The target is the ribosomal protein S18-alanine N-acetyltransferase from Gammaproteobacteria, an enzyme that acetylates the N-terminal alanine of ribosomal protein S18. The binder is a 66-residue helical miniprotein. Structures and outcomes alike are computed here; nothing has been measured.

The chemical problem is a mixed surface. One part is greasy: target residues Pro21, Ile22, Val25, Ala28 and Leu29 lie along helical segments, with Pro84, Ala85 and Phe86 nearby. Another part is polar or charged: Glu55 and Thr59 on strands, Asp57 and Tyr58 in a loop, and Arg34 in another loop. A binder has to cover the first without stranding polar groups, and answer the second without placing like charges together.

Target sequence: MSQPNDGVEPQLRAARAADLPILQVLEALFPGDRLSPRQLRHHLGNPHAVMRVIETDYTLAGYSLLLTRSGSHAGRLYSIAVAPAFRGQGLGKRLLDDVAAQARARGCRELRLEVREDNETAIRLYRNYGFSLLERRPSYYQDGTDALRFRLDIASG

Starting binder sequence: DVLALLVEFMREAARMPDEDGPHRGRRIGAILAAISPEDFDRLSPEDKRLYRRLRRIARELRERRQ

This is the structural model for those sequences.
């Protein structure tokens, strides 16, 4: 649904090296297991890493990182974040739509992800989008928090 | 710990040179957007003043680009 200030529509694009300082800020939104600036730079140059940003009025509102592998039909949604100031505007769904499209273009038939069991906002986003819970991974994160593993079939898209 | 890191980013951004204007404005905007209302309420009075100063700086940098 269009927003009252939609003279400027949110735009999805590939992340660039110049975005690195902003991506670092978005990474700070995670309580732990953050990608370092070196790791972010690596993914920006990796052909198997698809890093996308969603931008509105010249502000990066969020990003996603999709990892793929040759010979695999499963894409891994490694990171997705929307800055708090932009939450509640459907941008998470916009990022997921984009991730699914990018994965399909690369021959993926499904998306998989892990999410902290205490990340209620992300879990709601994934369930509402149509992801199904596969399993719980005990003590997956550095602080001992469990991960929930989700899957989405994207072949029928 | 997330808030402590965001405060560190605010302090760093306040010290950035003016000649980095386009990148500085974008980074400031991202930092401010990452600080939720709940996090803002937890900031010290000094850090609230810093937040407001950075907001003014980002607005001025944006207006110079117009």
């Amino acid at each position: 649904m269009s927003q009252p200030n939609d003279g400027v529509e949110p735009q999805l694009r590939a992340a660039r090296a110049a975005d690195l300082p902003i991506l670092q800020v978005l990474e700070a939104l995670f309580p732990g297991d953050r990608l370092s600036p070196r790791q972010l730079r690596h993914h920006l140059g990796n052909p198997h890493a698809v890093m996308r940003v969603i931008e509105t009025d010249y502000t990066l509102a969020g990003y996603s990182l999709l990892l793929t592998r040759s010979g695999s039909h499963a894409g891994r949604l490694y990171s997705i974040a929307v800055a708090p100031a932009f939450r509640g505007q459907g941008l998470g769904k916009r990022l997921l739509d984009d991730v699914a499209a990018q994965a399909r273009a690369r021959g993926c038939r499904e998306l998989r992800l892990e999410v902290r069991e205490d990340n209620e906002t992300a879990i709601r986003l994934y369930r509402n989008y149509g992801f199904s819970l596969l399993e719980r991974r005990p003590s997956y994160y550095q602080d001992g928090t469990d991960a929930l593993r989700f899957r989405l079939d994207i072949a029928s898209g | 710990d997330v808030l402590a890191l965001l405060v560190e980013f605010m302090r760093e951004a306040a010290r950035m040179p003016d000649e980095d204007g386009p990148h500085r404005g974008r980074r400031i905007g991202a930092i401010l957007a990452a600080i939720s209302p709940e996090d803002f309420d937890r900031l010290s009075p000094e850090d609230k003043r810093l937040y407001r100063r950075l907001r003014r700086i980002a607005r001025e940098l944006r207006e110079r680009r117009q």

In the starting model, the binder's helix 2 carries most of the interface. Arg26, Arg27, Ala30, Ile31 and Ala33 all touch the target from there, while Val2, Leu5 and Phe9 contribute from helix 1 and Ser36 from a loop. This design is the first parent. Each mutant is compared with the parent of the moment, which changes only when a mutant is predicted to bind better.

## Mutant 1: Ile31 to Tyr

In the event of Ile31 to Tyr, affinity for the target will probably decrease, and by a large margin. The parent stays as it is. Ile31 sits on binder helix 2, where its aliphatic side chain rests against target Val25. With Tyr31 the model finds no dependable placement for the binder, so there are no new contacts to read. Tyrosine is larger than isoleucine and brings a hydroxyl group; a likely reason for the loss is that this spot beside Val25 has no room for the extra bulk.

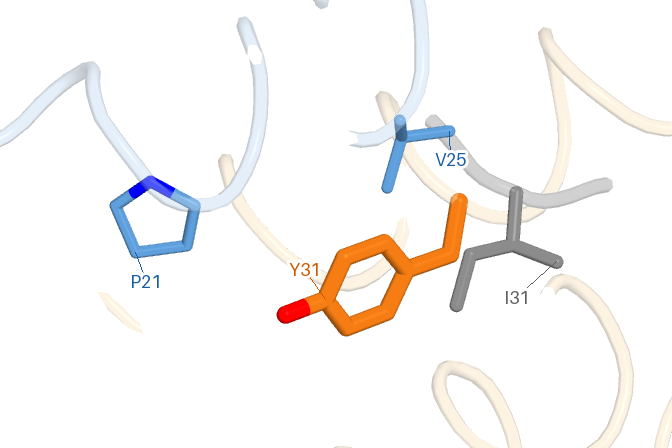
Ile31 to Tyr beside target residues Pro21 and Val25, with the old side chain in gray, the new one in orange and the target in blue. Only one of the repeated predictions is pictured each time, with dashes for its possible hydrogen bonds; the text counts only contacts that most of the models share.

## Mutant 2: Val2 to Ile, Ala33 to Ile

Introduced together into the parent, Val2 to Ile and Ala33 to Ile produce a large loss in predicted binding. Neither is kept. Val2, on helix 1, touches target Leu29. Ala33, on helix 2, lies against target Phe86, and its backbone hydrogen-bonds with the backbone of target Ala85. The mutant has no reliable modelled pose, so the fate of these contacts is unknown. Both edits add bulk, and the larger step is at Ala33, but the pair cannot show which edit does the damage.

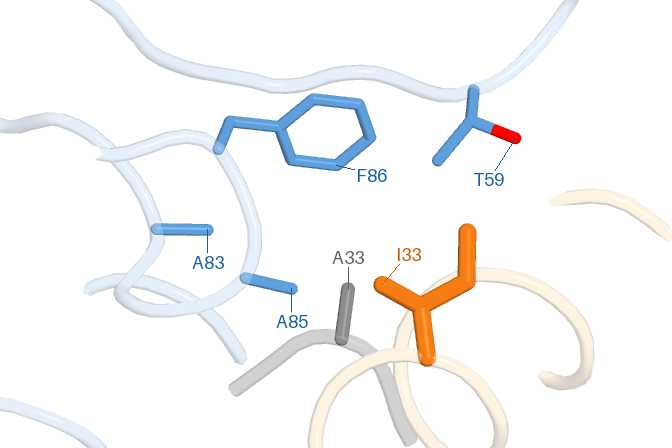
Ala33 to Ile, with target residues Thr59, Ala83, Ala85 and Phe86.

## Mutant 3: Arg26 to Ser, Ala33 to Leu

Carrying Arg26 to Ser and Ala33 to Leu, the binder is probably much weaker than the parent, which remains unchanged. Arg26, on helix 2, forms a salt bridge with target Asp19 and lies against target Ile22, though it also sits near the like charge of target Arg13. Serine is short and uncharged, so it cannot replace that salt bridge. Leu33 meanwhile puts a larger side chain where Ala33 meets Phe86. Either change could plausibly hurt. The modelled pose is again unreliable, and the two effects cannot be separated.

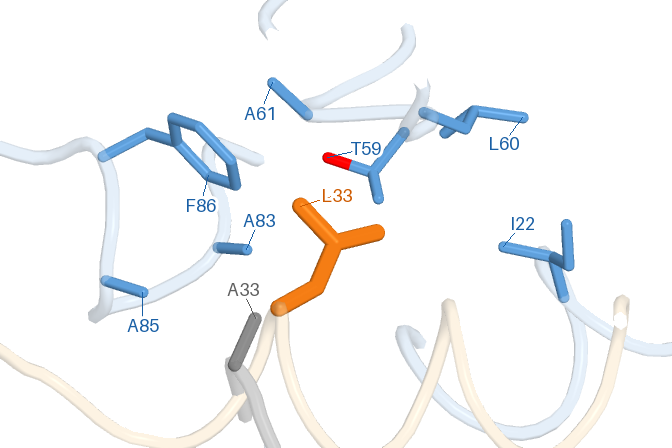
Ala33 to Leu, with target residues Ile22, Thr59, Leu60, Ala61, Ala83, Ala85 and Phe86.

## Mutant 4: Arg27 to Phe

In the event of Arg27 to Phe, affinity for the target will probably increase, a plain gain. Phe27 is carried forward in the new parent. Arg27, on helix 2, uses its side chain to hydrogen-bond to the backbone of target Pro21 and also lies along target Val25. Phe27 gives up the hydrogen bond but covers both Pro21 and Val25. Neighboring Ala30 loses its own contact with Val25. The likely reason for the gain is that an aromatic, uncharged side chain suits these two nonpolar residues better than a charged one does.

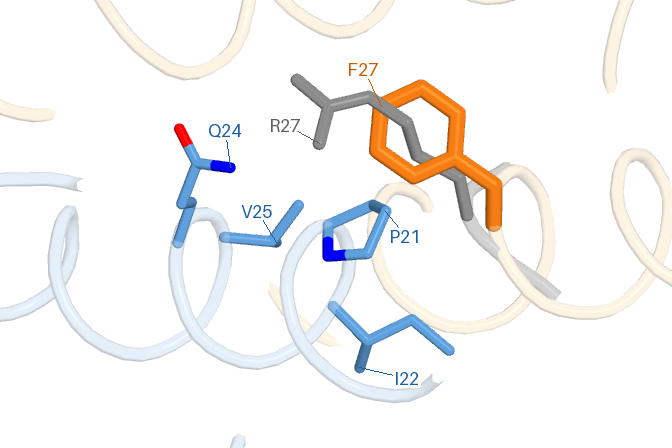
Arg27 to Phe, with target residues Pro21, Ile22, Gln24 and Val25.

## Mutant 5: Gly29 to Asn

Introduced into the parent, Gly29 to Asn produces a plain gain in predicted binding, and Asn29 joins Phe27 in the new parent. Gly29 has no side chain and only grazes target Thr59 from helix 2. Asn29 makes fuller contact with that threonine. Elsewhere, binder Arg65 loses its contact with target Tyr58, a cost the mutant apparently absorbs. The gain plausibly comes from placing a small polar side chain beside a polar residue where the parent has none.

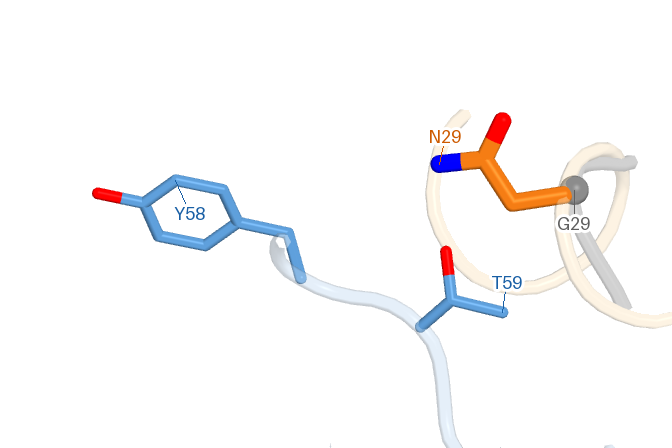
Gly29 to Asn, with target residues Tyr58 and Thr59.

## Mutant 6: Phe27 to Gln

Carrying Phe27 to Gln, the binder is probably weaker than the parent, so Phe27 stays. The aromatic ring touches both Pro21 and Val25 of the target; Gln27 keeps the contact with Pro21 and loses the one with Val25. Glutamine is polar, and the likely reason for the loss is that it covers a nonpolar patch less well than phenylalanine.

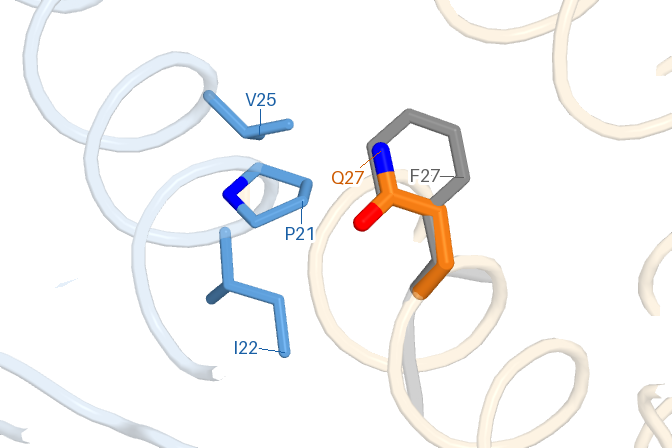
Phe27 to Gln, with target residues Pro21, Ile22 and Val25.

## Mutant 7: Asn29 to Glu

In the event of Asn29 to Glu, affinity for the target will probably decrease, a plain loss. Asn29 is retained. In the parent it sits against target Thr59. Glu29 is longer and negatively charged, and its contact moves to target Tyr58. The target has acidic residues in this region, Glu55 and Asp57, so an added negative charge is a plausible handicap, although the contacts show no direct clash of charges.

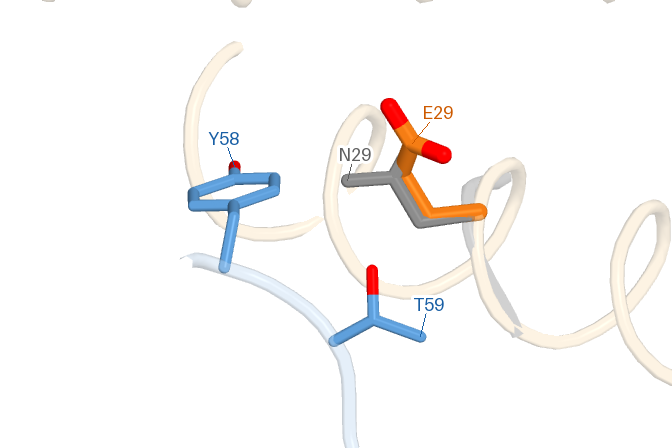
Asn29 to Glu, with target residues Tyr58 and Thr59.

## Mutant 8: Arg24 to Leu

Introduced into the parent, Arg24 to Leu produces no net change in predicted binding, and the parent keeps Arg24. This helix 2 residue has no lasting contact with the target, and Leu24 has none either. Swapping a long charged side chain for a nonpolar one is a large chemical change, but here it happens away from the interface, which probably explains why it matters so little.

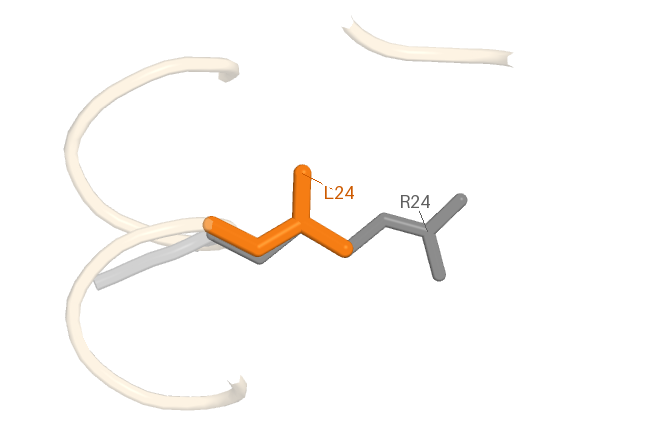
Arg24 to Leu, with no target residue close enough to be drawn.

## Mutant 9: Val2 to Met

Carrying Val2 to Met, the binder is probably no different from the parent, and Val2 remains. Val2 meets target Leu29 from helix 1, and Met2 does the same. One nonpolar side chain replaces another against the same nonpolar partner, so the lack of change is unsurprising. The added length of methionine brings no further contact.

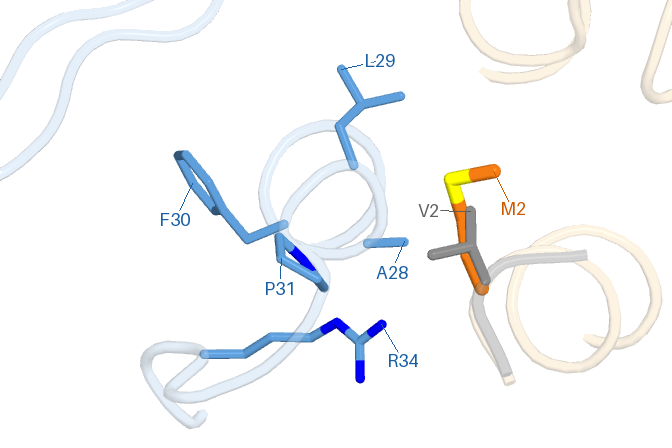
Val2 to Met, with target residues Ala28, Leu29, Phe30, Pro31 and Arg34.

## Mutant 10: Val2 to Thr, Arg26 to Trp

In the event of Val2 to Thr together with Arg26 to Trp, affinity for the target will probably increase, again a plain gain. Both edits enter the parent, alongside Phe27 and Asn29.

At position 2, the contact with Leu29 gives way to contact with target Ala28, and the threonine side chain hydrogen-bonds to the backbone of Ala28 and to Arg34. At position 26, the parent's arginine forms salt bridges with target Asp19 and Glu55 and touches Ile22, with the like charge of Arg13 close by. Trp26 gives up those salt bridges and instead spreads over target Glu55, Tyr58, Thr59 and Leu60. Nearby, the side chain of Asn29 now hydrogen-bonds to the backbone of Tyr58, and Arg62, on helix 4, also touches Tyr58.

A large aromatic surface and new polar contacts both plausibly help, but the edits arrive together and neither can claim the gain.

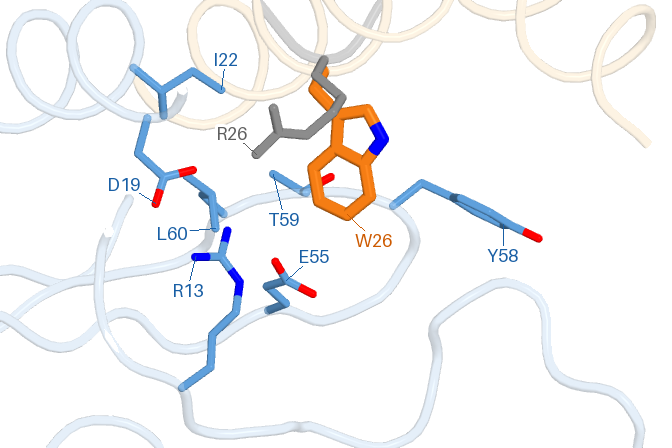
Arg26 to Trp, with target residues Arg13, Asp19, Ile22, Glu55, Tyr58, Thr59 and Leu60.

## Mutant 11: Ala30 to Lys

Introduced into the parent, Ala30 to Lys produces a large loss in predicted binding, and Ala30 stays. This small helix 2 residue rests against target Ile22. Lys30 is long and positively charged, and with it the model no longer places the binder dependably. The probable reason is that neither the size nor the charge of lysine suits a close contact with a nonpolar isoleucine.

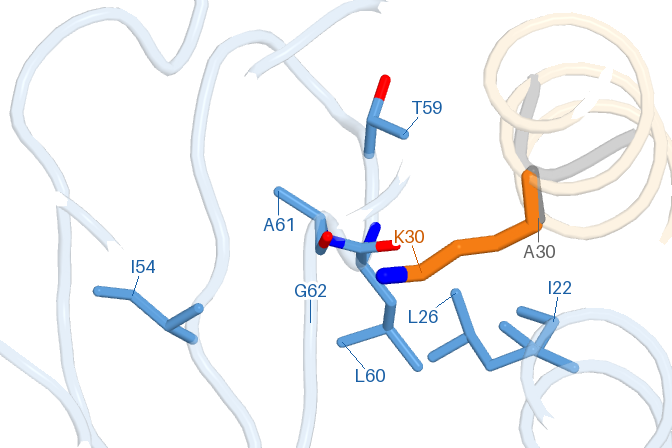
Ala30 to Lys, with the mutant laid onto the earlier design's pose, near target residues Ile22, Leu26, Ile54, Thr59, Leu60, Ala61 and Gly62.

## Mutant 12: His23 to Leu, Phe27 to Ile

Carrying His23 to Leu and Phe27 to Ile, the binder is probably much weaker than the parent, so neither edit is adopted. His23, on helix 2, only brushes target Ala18 and Pro21, while Leu23 makes firmer contact with Pro21 and Ile22. Ile27, in contrast, keeps just a light touch on Ile22 and Val25, where Phe27 covers Pro21 and Val25.

Other contacts shift too. Leu6 and Phe9 reach target Leu29 and Trp26 reaches Ile22, but Thr2 loses its hydrogen bonds to Arg34 and the Ala28 backbone. The smaller, non-aromatic side chain at 27 may contribute to the loss, though the pairing leaves its share unknown.

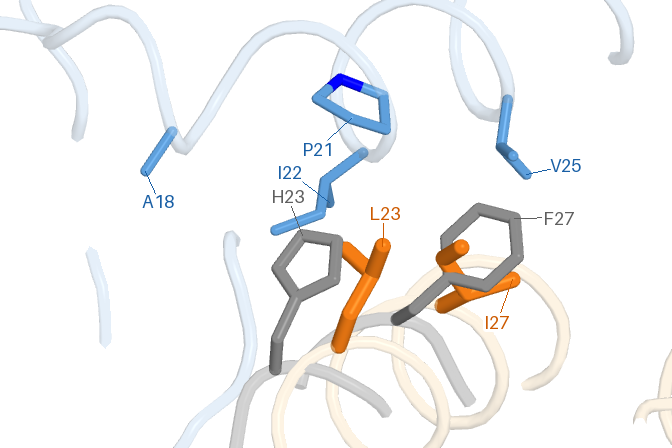
Phe27 to Ile and His23 to Leu, with target residues Ala18, Pro21, Ile22 and Val25.

## Mutant 13: Ala33 to Met

In the event of Ala33 to Met, affinity for the target will probably stay put, and the parent keeps Ala33. Met33 retains the backbone pairing with Ala85 and the contact with Phe86, and it adds contacts with Tyr58 and the Ala85 side of the surface. Trp26 also gains a contact with Asp57 and a hydrogen bond from its backbone to Thr59, and Asn29 touches Tyr58. On paper this is a richer interface, yet no predicted gain follows; the contacts do not explain why.

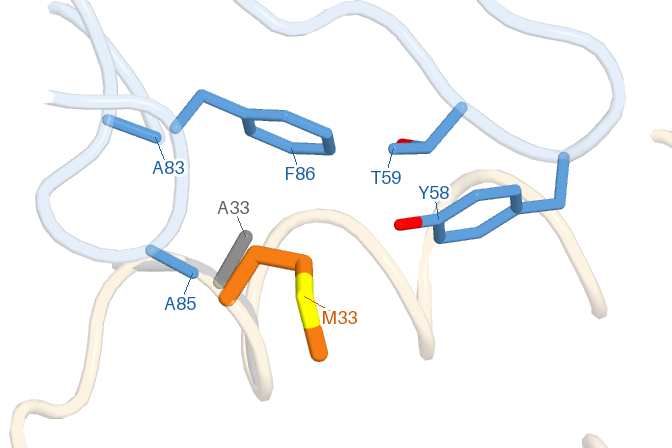
Ala33 to Met, with target residues Tyr58, Thr59, Ala83, Ala85 and Phe86.

## Mutant 14: Arg62 to Ser

Introduced into the parent, Arg62 to Ser produces no net change in predicted binding. Arg62 remains. From helix 4 it forms a salt bridge with target Asp57 and lies against Tyr58. Ser62 is too short and lacks the charge to do the same, and it has no lasting contact. The backbones of Trp26 and Ala30 each gain a hydrogen bond to Thr59, which may offset what is lost.

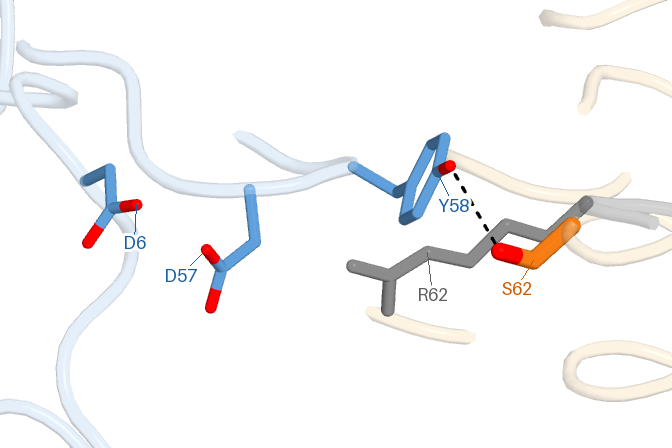
Arg62 to Ser, with target residues Asp6, Asp57 and Tyr58.

## Mutant 15: Arg62 to Lys

Carrying Arg62 to Lys, the binder is probably no different from the parent, which is left alone. Lys62 keeps both the salt bridge with Asp57 and the contact with Tyr58. The positive charge is preserved, so the like-for-like result is easy to accept.

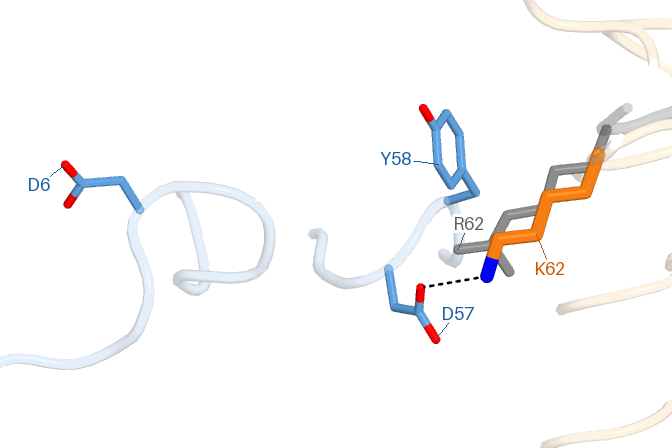
Arg62 to Lys, with target residues Asp6, Asp57 and Tyr58.

## Mutant 16: Ser36 to Ala, Arg62 to Asn

In the event of Ser36 to Ala together with Arg62 to Asn, affinity for the target will probably stay put, and neither edit is carried forward. Ser36 touches target Pro84 from a loop, and Ala36 does too. Asn62 keeps the contact with Tyr58 but, being uncharged, loses the salt bridge with Asp57. The pair is neutral as a whole; small opposing effects could hide inside it.

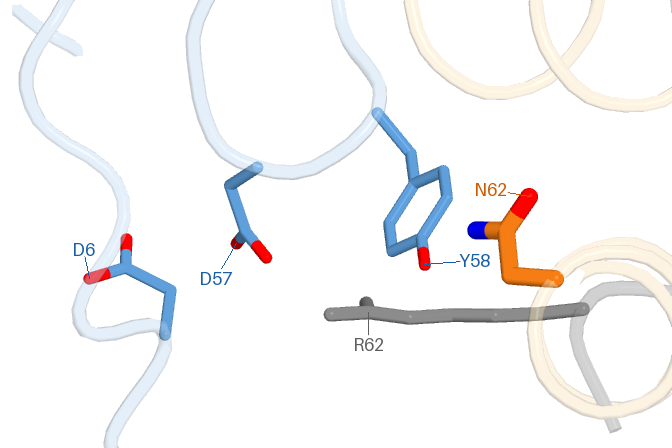
Arg62 to Asn, with target residues Asp6, Asp57 and Tyr58.

## Mutant 17: Trp26 to Leu, Ala34 to Leu

Introduced together into the parent, Trp26 to Leu and Ala34 to Leu produce a large loss in predicted binding. Both are set aside. Trp26 spans Glu55, Tyr58, Thr59 and Leu60, and leucine has less surface and no aromatic ring to do so. Ala34, also on helix 2, lies lightly near Val25, Leu29, Ala83 and Pro84, where Leu34 adds bulk. Without a trustworthy pose for the mutant, the loss cannot be assigned to one or the other.

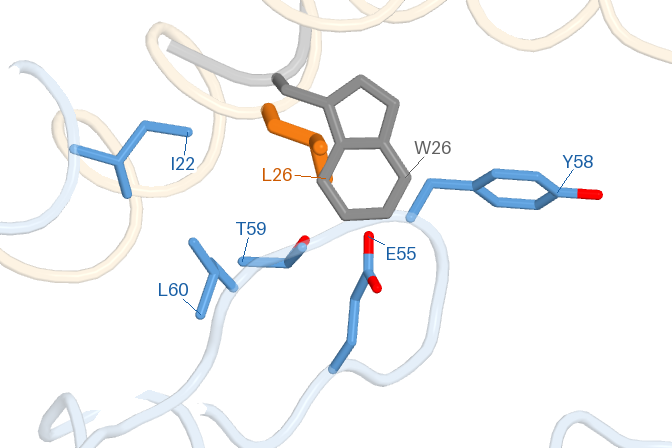
Trp26 to Leu, with target residues Ile22, Glu55, Tyr58, Thr59 and Leu60.

## Mutant 18: Phe27 to Trp, Ala30 to Pro

Carrying Phe27 to Trp and Ala30 to Pro, the binder is probably far weaker than the parent, and both original residues stay. Trp27 is aromatic like phenylalanine but larger. Pro30 falls within helix 2, where proline commonly disrupts helical structure, which is a plausible source of trouble. The model offers no dependable pose, and the pair does not reveal whether Trp27 would be acceptable alone.

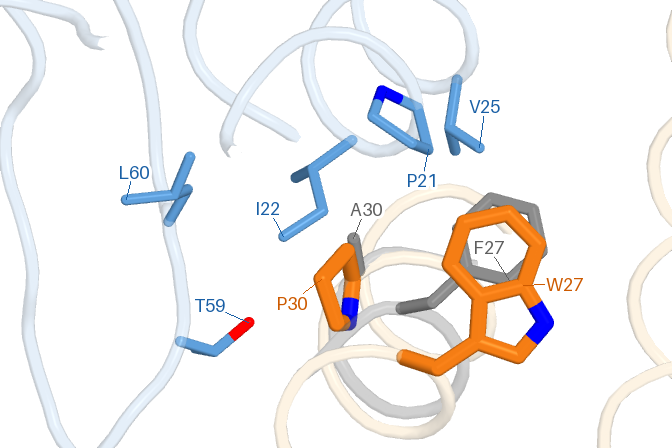
Ala30 to Pro and Phe27 to Trp, with target residues Pro21, Ile22, Val25, Thr59 and Leu60.

## Mutant 19: Ala30 to Trp

In the event of Ala30 to Trp, affinity for the target will probably decrease, and by a large margin. Ala30 is kept. Its small side chain sits against Ile22; tryptophan is nonpolar enough for such a neighbor but far larger, and the modelled placement becomes unreliable. Size is the likely obstacle.

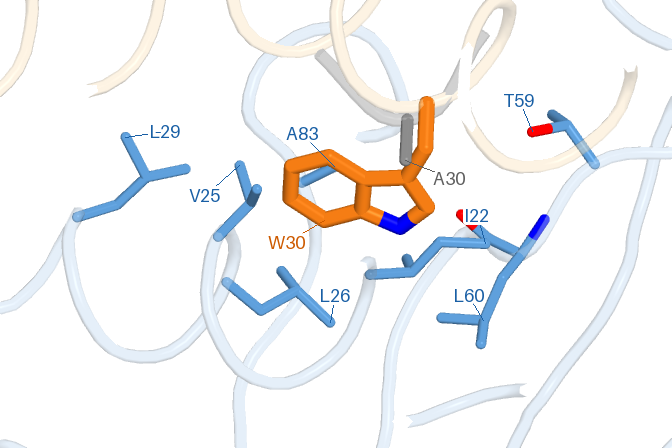
Ala30 to Trp, with target residues Ile22, Val25, Leu26, Leu29, Thr59, Leu60 and Ala83.

## The design that stands

The overall best is the parent formed at mutant 10. It differs from the starting design by Val2 to Thr, Arg26 to Trp, Arg27 to Phe and Gly29 to Asn. Its predicted binding is far better than the start's, and its interface is modelled with confidence.

Final binder sequence: DTLALLVEFMREAARMPDEDGPHRGWFINAILAAISPEDFDRLSPEDKRLYRRLRRIARELRERRQ

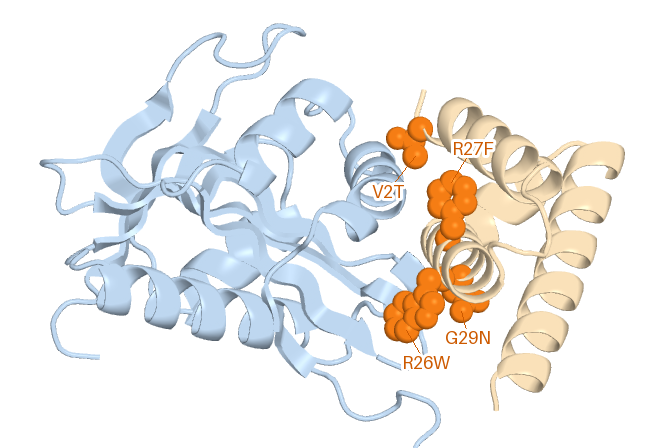
The whole final complex, with the target in pale blue, the binder in pale orange and the side chains that differ from the start as orange spheres.

## What this site favors

The predictions favor a binder whose helix 2 does most of the work. Position 27 wants an aromatic side chain against target Pro21 and Val25: phenylalanine is predicted to beat both arginine and glutamine in single edits. Isoleucine and tryptophan appear there only in losing pairs, so their own merits stay open.

Position 30 wants to remain alanine beside Ile22, since lysine and tryptophan each bring a large predicted loss alone. Position 31 favors isoleucine over tyrosine against Val25. Position 29 favors asparagine near Thr59 and Tyr58, ahead of glycine and of negatively charged glutamate.

Tryptophan at 26 and threonine at 2 are favored as a pair, the first covering Glu55 to Leu60 and the second bonding to Arg34 and the Ala28 backbone. Their separate shares are unknown, although methionine at 2 is no better than valine.

Position 33 tolerates methionine without gain; isoleucine and leucine there occur only in pairs that lose heavily. Position 62 is forgiving: its salt bridge with Asp57 looks dispensable in the predictions. Position 24, away from the target, offers little leverage.

What to avoid, then, is bulk or charge at position 30, added size at 31, and negative charge at 29. A longer list of contacts is no guarantee either, as methionine at 33 shows.